Designing a minibinder against a bacterial VOC family protein

The target, a bacterial VOC family protein: MTEKERITGFGGFFFRARDAAKLAAWYDENFGIDPVPSDYDTEPWHQNEGPTVFAPFNEDTAYFGDDKSKSFMLNFRVASLEKMVAQLRGNGNEVTIDPDNPHPNGSFARVYDPEGNPVELWEPQHNRD

The starting binder, 67 residues long: QSPFGEFPPWQLAQAKKILRKMARRNGLLAEVDASLAEFDASGDTSRKAMARVYRKYLKAKEEARRR

Backbone model:
């Protein structure tokens, strides 16, 4: 019986940008995601462990926003949605908070990067009971 | 327009699963299953509708904790 080979995790998220250096800087400033090192001896960004969702959506979904050319949406885990939203807004970003937060699986907010790419923020449910 | 009008099926399924786990741990599974049955029958699968189910559970949990 041959055991099925499996993916062990996401190694990177690659997407096109009109100005890649400027966009990478925005992600670092706002989310603390280190830019790709210019020095190959420097380690890439190391994410914390946590739940990850891989989910194709129906092609007619409006969940990624109005721009149908955006075929993917990044979803980032955050330790505190409240603190992350305050940080993003303090840097001048417009952030939409789910008016129905919290949900049993956590709380959500939406921001768009400077090139219009949708980014969802997810604070997973803290299950302390 | 708010992007949060839609409740993606994966998120709805996960929300129900987690809610039922919490409810089981707190002795409220029968109440939550009744609320989820009403939710399923309503035809309203919006984030707002599910949030009402969750808030009802949280209220019941707080009341049970205080006796």
């Amino acid at each position: 019986m041959t055991e099925k080979e499996r993916i062990t995790g996401f190694g990177g998220f690659f997407f096109r940008a009109r100005d890649a250096a400027k966009l990478a800087a925005w992600y670092d400033e706002n989310f603390g995601i280190d830019p790709v090192p210019s020095d190959y001896d420097t380690e890439p960004w190391h994410q914390n462990e946590g739940p990850t969702v891989f989910a194709p959506f129906n092609e007619d979904t409006a969940y990624f926003g109005d721009d149908k050319s955006k075929s993917f949406m990044l979803n980032f885990r955050v330790a505190s949605l409240e603190k992350m939203v305050a940080q993003l807004r303090g840097n001048g970003n417009e952030v939409t908070i789910d008016p129905d937060n919290p949900h049993p699986n956590g709380s959500f907010a939406r921001v768009y990067d400077p090139e219009g790419n949708p980014v969802e923020l997810w604070e997973p449910q803290h299950n302390r009971d | 327009q708010s992007p949060f009008g839609e409740f993606p099926p994966w998120q709805l399924a996960q929300a129900k699963k987690i809610l039922r786990k919490m409810a089981r741990r707190n002795g409220l599974l029968a109440e939550v299953d009744a609320s989820l049955a009403e939710f399923d029958a309503s035809g309203d699968t919006s984030r707002k509708a599910m949030a009402r189910v969750y808030r009802k559970y949280l209220k019941a949990k707080e009341e049970a904790r205080r006796r």

The site centres on a target loop running from T96 to N105, alongside strand residues F108, A109 and R110 and a patch that includes F57 and Y63. The binder meets it with an N-terminal loop and helices 1 and 3. All structures and binding effects here are computed, not measured in a laboratory. Each candidate changes the best binder so far, called the baseline.

Q: In the binder's loop, F4 touches target T96 to D98 and F108 to R110, and P8 touches target F57 and Y63. In helix 1, A15 meets target P104, and R25 grazes target N127 and D129. What do F4L, P8E, A15S and R25K do together?

A: The candidate scores above the start and becomes the baseline. L4 keeps target D98 and F108 to R110, adding a backbone hydrogen bond to R110, while binder F7 gains target H103 and F108. E8 retains target F57, S15 retains target P104, and K25 has no lasting contact. The loop may sit better, but no single change can take the credit.

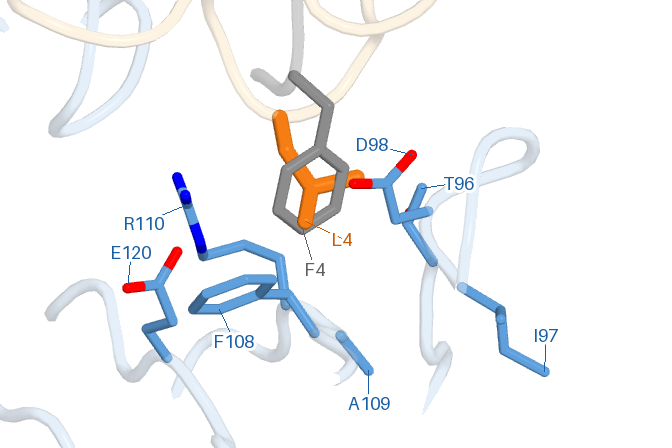
F4L near target T96 to D98 and F108 to R110, with the old side chain gray, the new one orange and the target blue. The close-ups each come from a single predicted structure, whose polar contacts are dashed; the description keeps to bonds found in a majority of the models.

Q: Binder S15 rests on target P104. How does S15Y fare?

A: It is predicted to be neutral, so serine stays. Y15 reaches target N105 as well as P104, but binder L19 loses P104 and binder F7 loses target F108. Gains and losses may cancel.

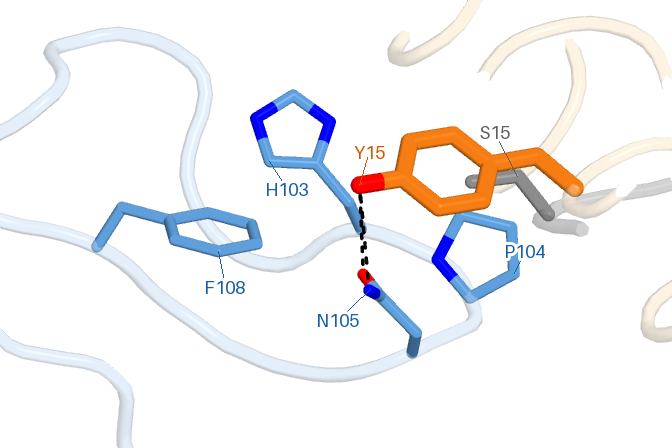
S15Y beside target H103, P104, N105 and F108.

Q: Binder F7 touches target H103 and F108, and S15 touches target P104. In helix 3, R47 hydrogen-bonds to target Y63 and forms a salt bridge with D98, while R55 bonds to the target backbone at D100 and N101. What follows from F7S, S15Y, R47V and R55Q?

A: Predicted binding is far weaker, and the binder cannot be placed reliably. Removing an aromatic ring and both arginines plausibly strips away anchors, though their effects cannot be separated.

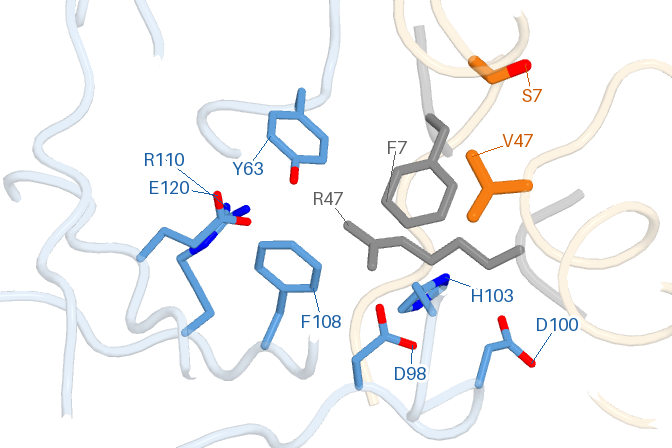
R47V and F7S with target Y63, D98, H103 and F108.

Q: Binder L4 lies against target D98 and F108 to R110, and S15 against target P104. What about L4I with S15D?

A: The pair is predicted to be beneficial and is carried forward. I4 touches target T96, D98 and R110. D15 keeps target P104 and adds a hydrogen bond to the N105 backbone. Aspartate suits a backbone NH, which may explain the gain, although isoleucine could also contribute.

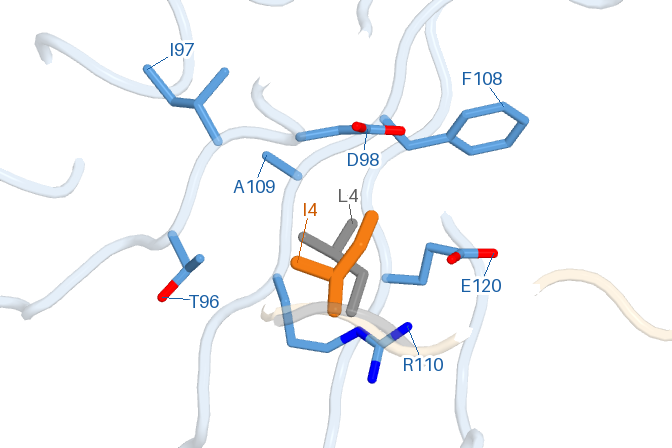
L4I among target T96 to D98 and F108 to R110.

Q: In the binder's loop, P3 touches target T96 and P99, and F7 touches target H103 and F108. How do P3R and F7Y compare?

A: They score below the baseline and are dropped. R3 moves to target A62, Y7 finds no stable partner, and binder I4 loses its backbone bond to target R110. The loop may need proline's rigidity, a ring without a hydroxyl, or both.

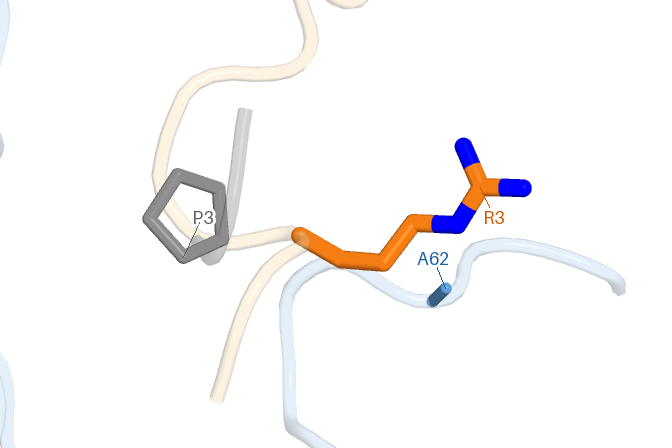
P3R near target A62, with the old binder laid onto the new pose.

Q: On helix 3, A51 sits against target D100, and R55 bonds to the target backbone from D100 to P102. What happens with A51L and R55F?

A: The pair is predicted to be strongly deleterious, and no dependable complex emerges. Phenylalanine cannot replace arginine's hydrogen bonds, and leucine may crowd the target loop. Either could be responsible.

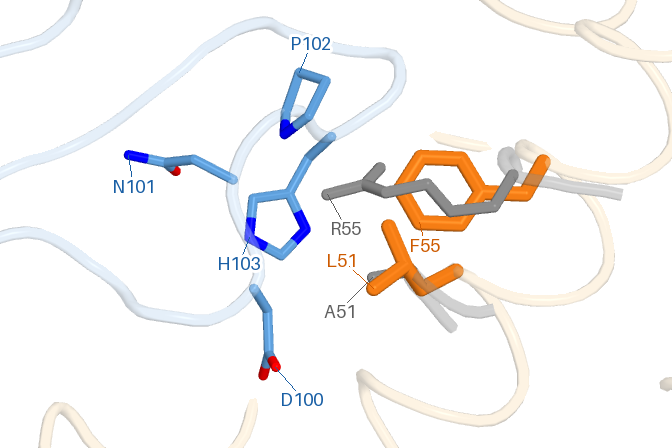
R55F and A51L beside target D100 to H103.

Q: Q11, in binder helix 1, touches target F57. What does Q11L do?

A: It scores far below the baseline. L11 holds no consistent contact, binder P3 leaves target T96 and P99, and binder I4 loses its bond to target R110. Although leucine seems a natural partner for an aromatic ring, glutamine may help position the neighbouring binder loop.

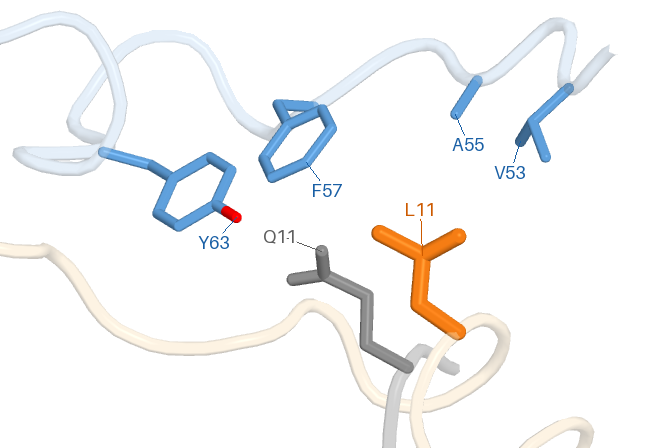
Q11L near target V53, A55, F57 and Y63.

Q: Binder Q11 meets target F57, D15 holds target P104 and N105, M50 grazes P104, and R55 bonds to the target backbone from D100 to P102. What comes of Q11E, D15F, M50F and R55Y?

A: Predicted binding is much weaker, with the binder's position uncertain. Losing the hydrogen bonds of D15 and R55 is a plausible cause, but the sensitive Q11 changes too.

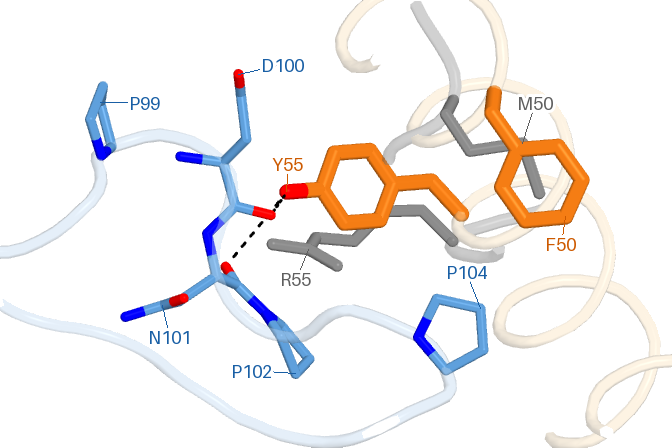
R55Y and M50F with target P99 to P102 and P104.

Q: Binder I4 touches target T96, D98 and R110. How does I4M fare?

A: Predicted binding is stronger, and M4 joins the baseline. It gives up target T96 but reaches F108 and A109, keeping D98 and the backbone bond to R110. Binder F7 loses target F108. A flexible, unbranched side chain probably fits against this strand better than isoleucine does.

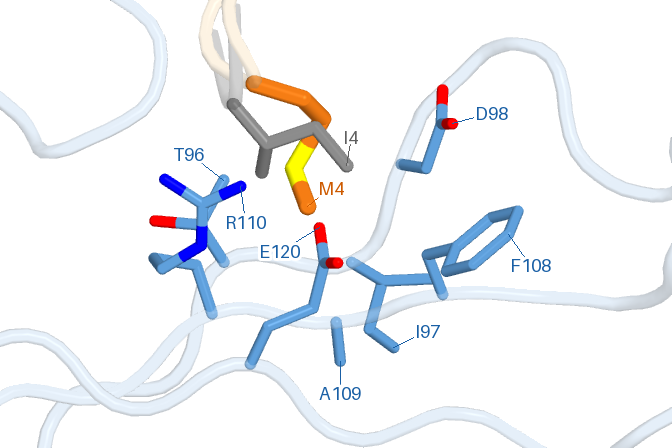
I4M among target T96 to D98 and F108 to R110.

Q: K48 and A51, on binder helix 3, both touch target D100. What is the effect of K48R with A51Y?

A: The candidate scores below the baseline. R48 gains a salt bridge to target D100, and Y51 touches target D100 and N101, but binder R55 loses its bonds to their backbone. The bulky ring may displace R55.

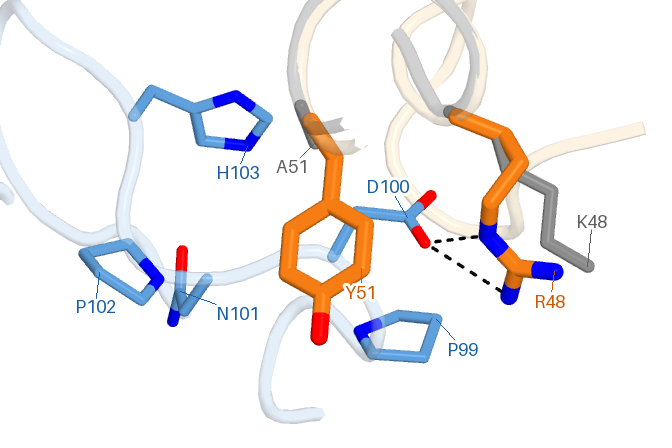
A51Y and K48R beside target P99 to H103.

Q: G5, in the binder's loop, grazes target A62 and Y63, while R55 bonds to the target backbone at D100 and N101. What do G5N and R55Q do?

A: They are predicted to be strongly deleterious. N5 only brushes target D100, and Q55 target P102. Binder P3 loses target T96 and P99, and M4 loses target F108. Glutamine may be too short to replace arginine, and losing glycine may reshape the loop.

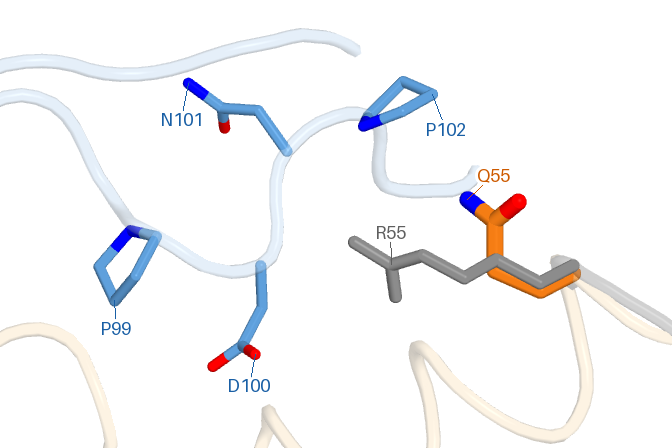
R55Q near target P99 to P102.

Q: E8, in the binder's loop, touches target F57 and hydrogen-bonds to N58. What happens with E8R?

A: Predicted binding is far weaker. R8 does find partners, bonding to target Y63, touching F108 and forming a salt bridge with E120. However, binder P3 loses target T96 and P99, and M4 loses target F108. The reversed charge may pull the loop into a less favorable arrangement.

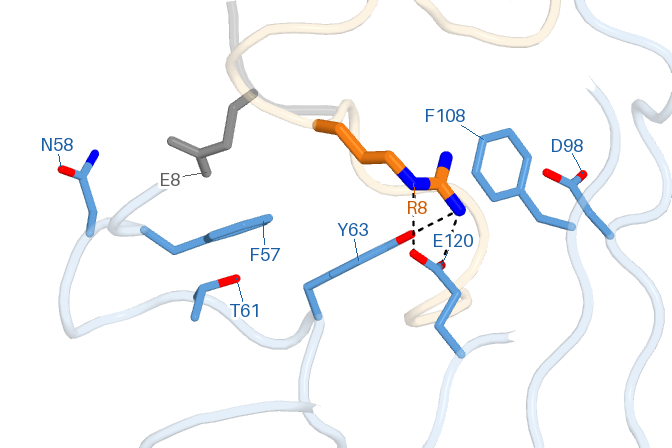
E8R with target F57, N58, Y63, F108 and E120.

Q: Binder D15 touches target P104 and bonds to the N105 backbone, and binder K48 touches target D100. How do D15Y and K48V fare?

A: The pair scores below the baseline. Y15 bonds to target H103 instead of N105, binder Q14 and I18 also lose N105, and V48 hardly reaches target D100. Since tyrosine roughly matches serine at this position, the cost may lie in losing aspartate, lysine or both.

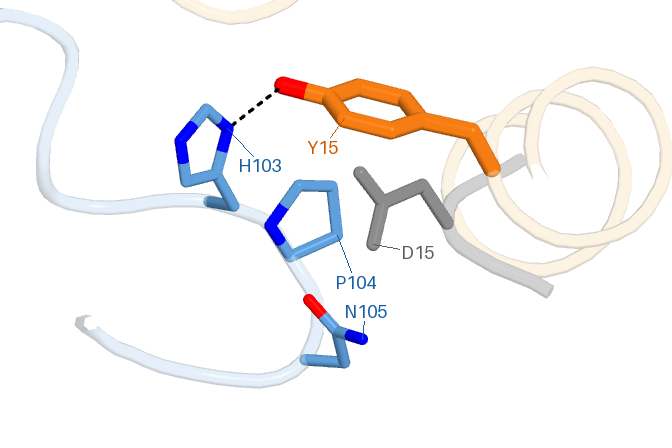
D15Y beside target H103, P104 and N105.

Q: Binder K48 lies against target D100. What does K48R do alone?

A: It scores level with the baseline, so lysine stays. R48 adds a salt bridge to target D100 without evident benefit. This points to A51Y as the likely liability when the two are combined.

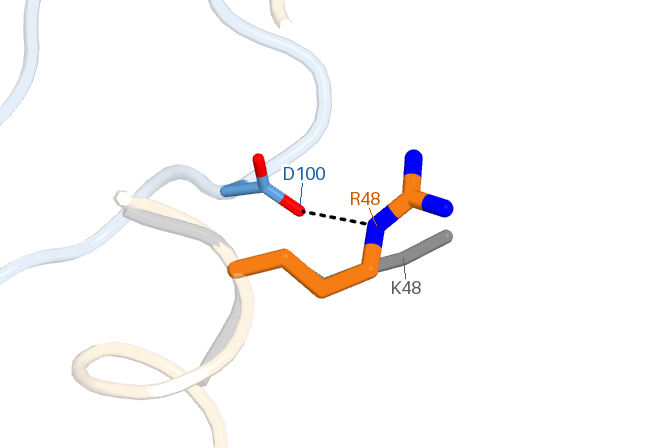
K48R next to target D100.

Q: Binder E8 contacts target F57 and N58, D15 contacts target P104 and N105, R47 holds target Y63 and D98, and K48 touches target D100. What follows from E8Q, D15E, R47Y and K48A?

A: The candidate scores far below the baseline, and its placement is too uncertain to read contacts from. Removing positive charge opposite target D98 and D100 may matter, but no change is isolated.

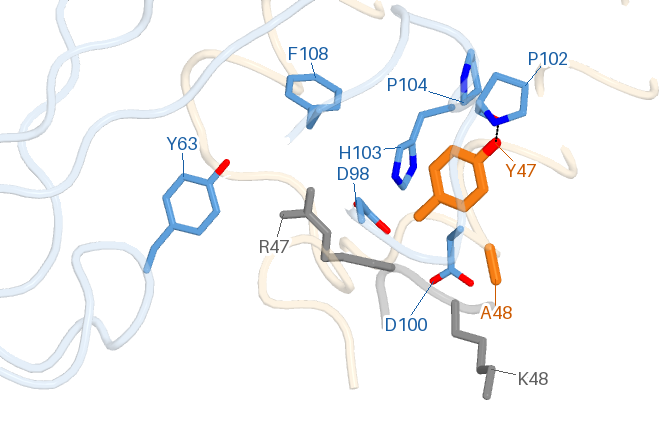
R47Y and K48A with target Y63, D98, D100 and H103.

Q: Binder E6 grazes target Y63, Q14 hydrogen-bonds to target N105, R47 holds target Y63 and D98, and A51 touches target D100. What about E6L, Q14K, R47T and A51M?

A: The set is predicted to be strongly deleterious and yields no trustworthy arrangement. Threonine cannot supply the salt bridge of R47, and methionine may crowd position 51, though the other changes could contribute.

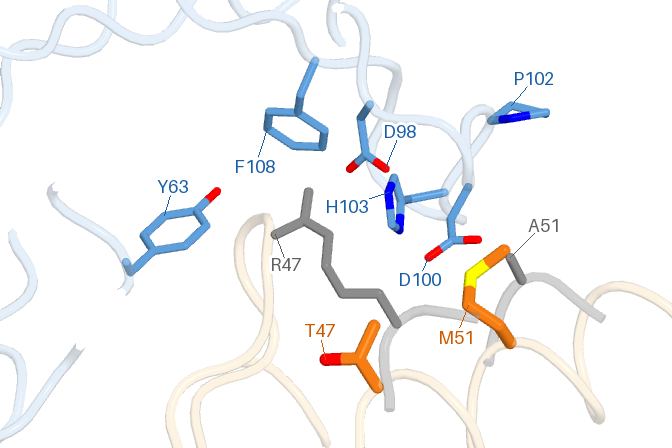
R47T and A51M with target Y63, D98, D100 and P102.

The best design is the baseline reached with I4M. It carries F4M, P8E, A15D and R25K relative to the start, scores far above it, and has a confidently predicted interface.

Its sequence: QSPMGEFEPWQLAQDKKILRKMARKNGLLAEVDASLAEFDASGDTSRKAMARVYRKYLKAKEEARRR

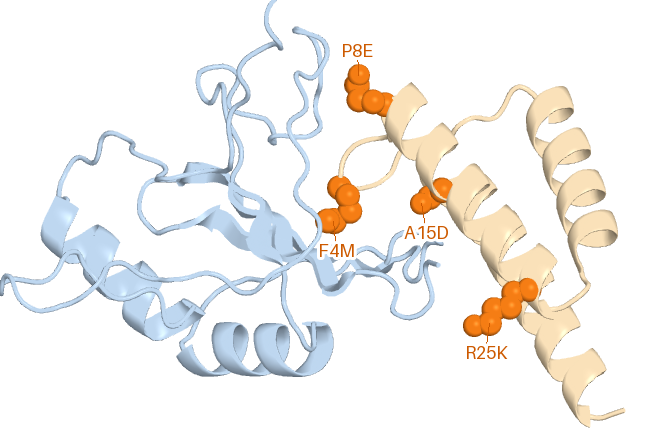
The final complex, with the target pale blue, the binder pale orange and side chains that differ from the start as orange spheres.

In the binder's loop, the predictions favor a flexible hydrophobic side chain at position 4, with methionine lying against target F108 to R110. They also favor keeping P3 and F7, and glutamate over arginine at position 8, beside target F57 and N58. In helix 1, the favored design sets W10 and Q11 against target F57, surrounds target P104 with hydrophobic I18, L19 and M22, and hydrogen-bonds to target N105 through Q14 and D15.

In helix 3, the predictions favor arginine at 47 for target Y63 and D98, a small residue at 51, and arginine at 55 for the target backbone at D100 and N101, although this evidence comes from combined changes. Binder Y54, never varied, covers target P102 to P104. The predictions argue against leucine at 11, bulk at 51, and new contacts that come at the cost of backbone hydrogen bonds or the seating of the binder's loop.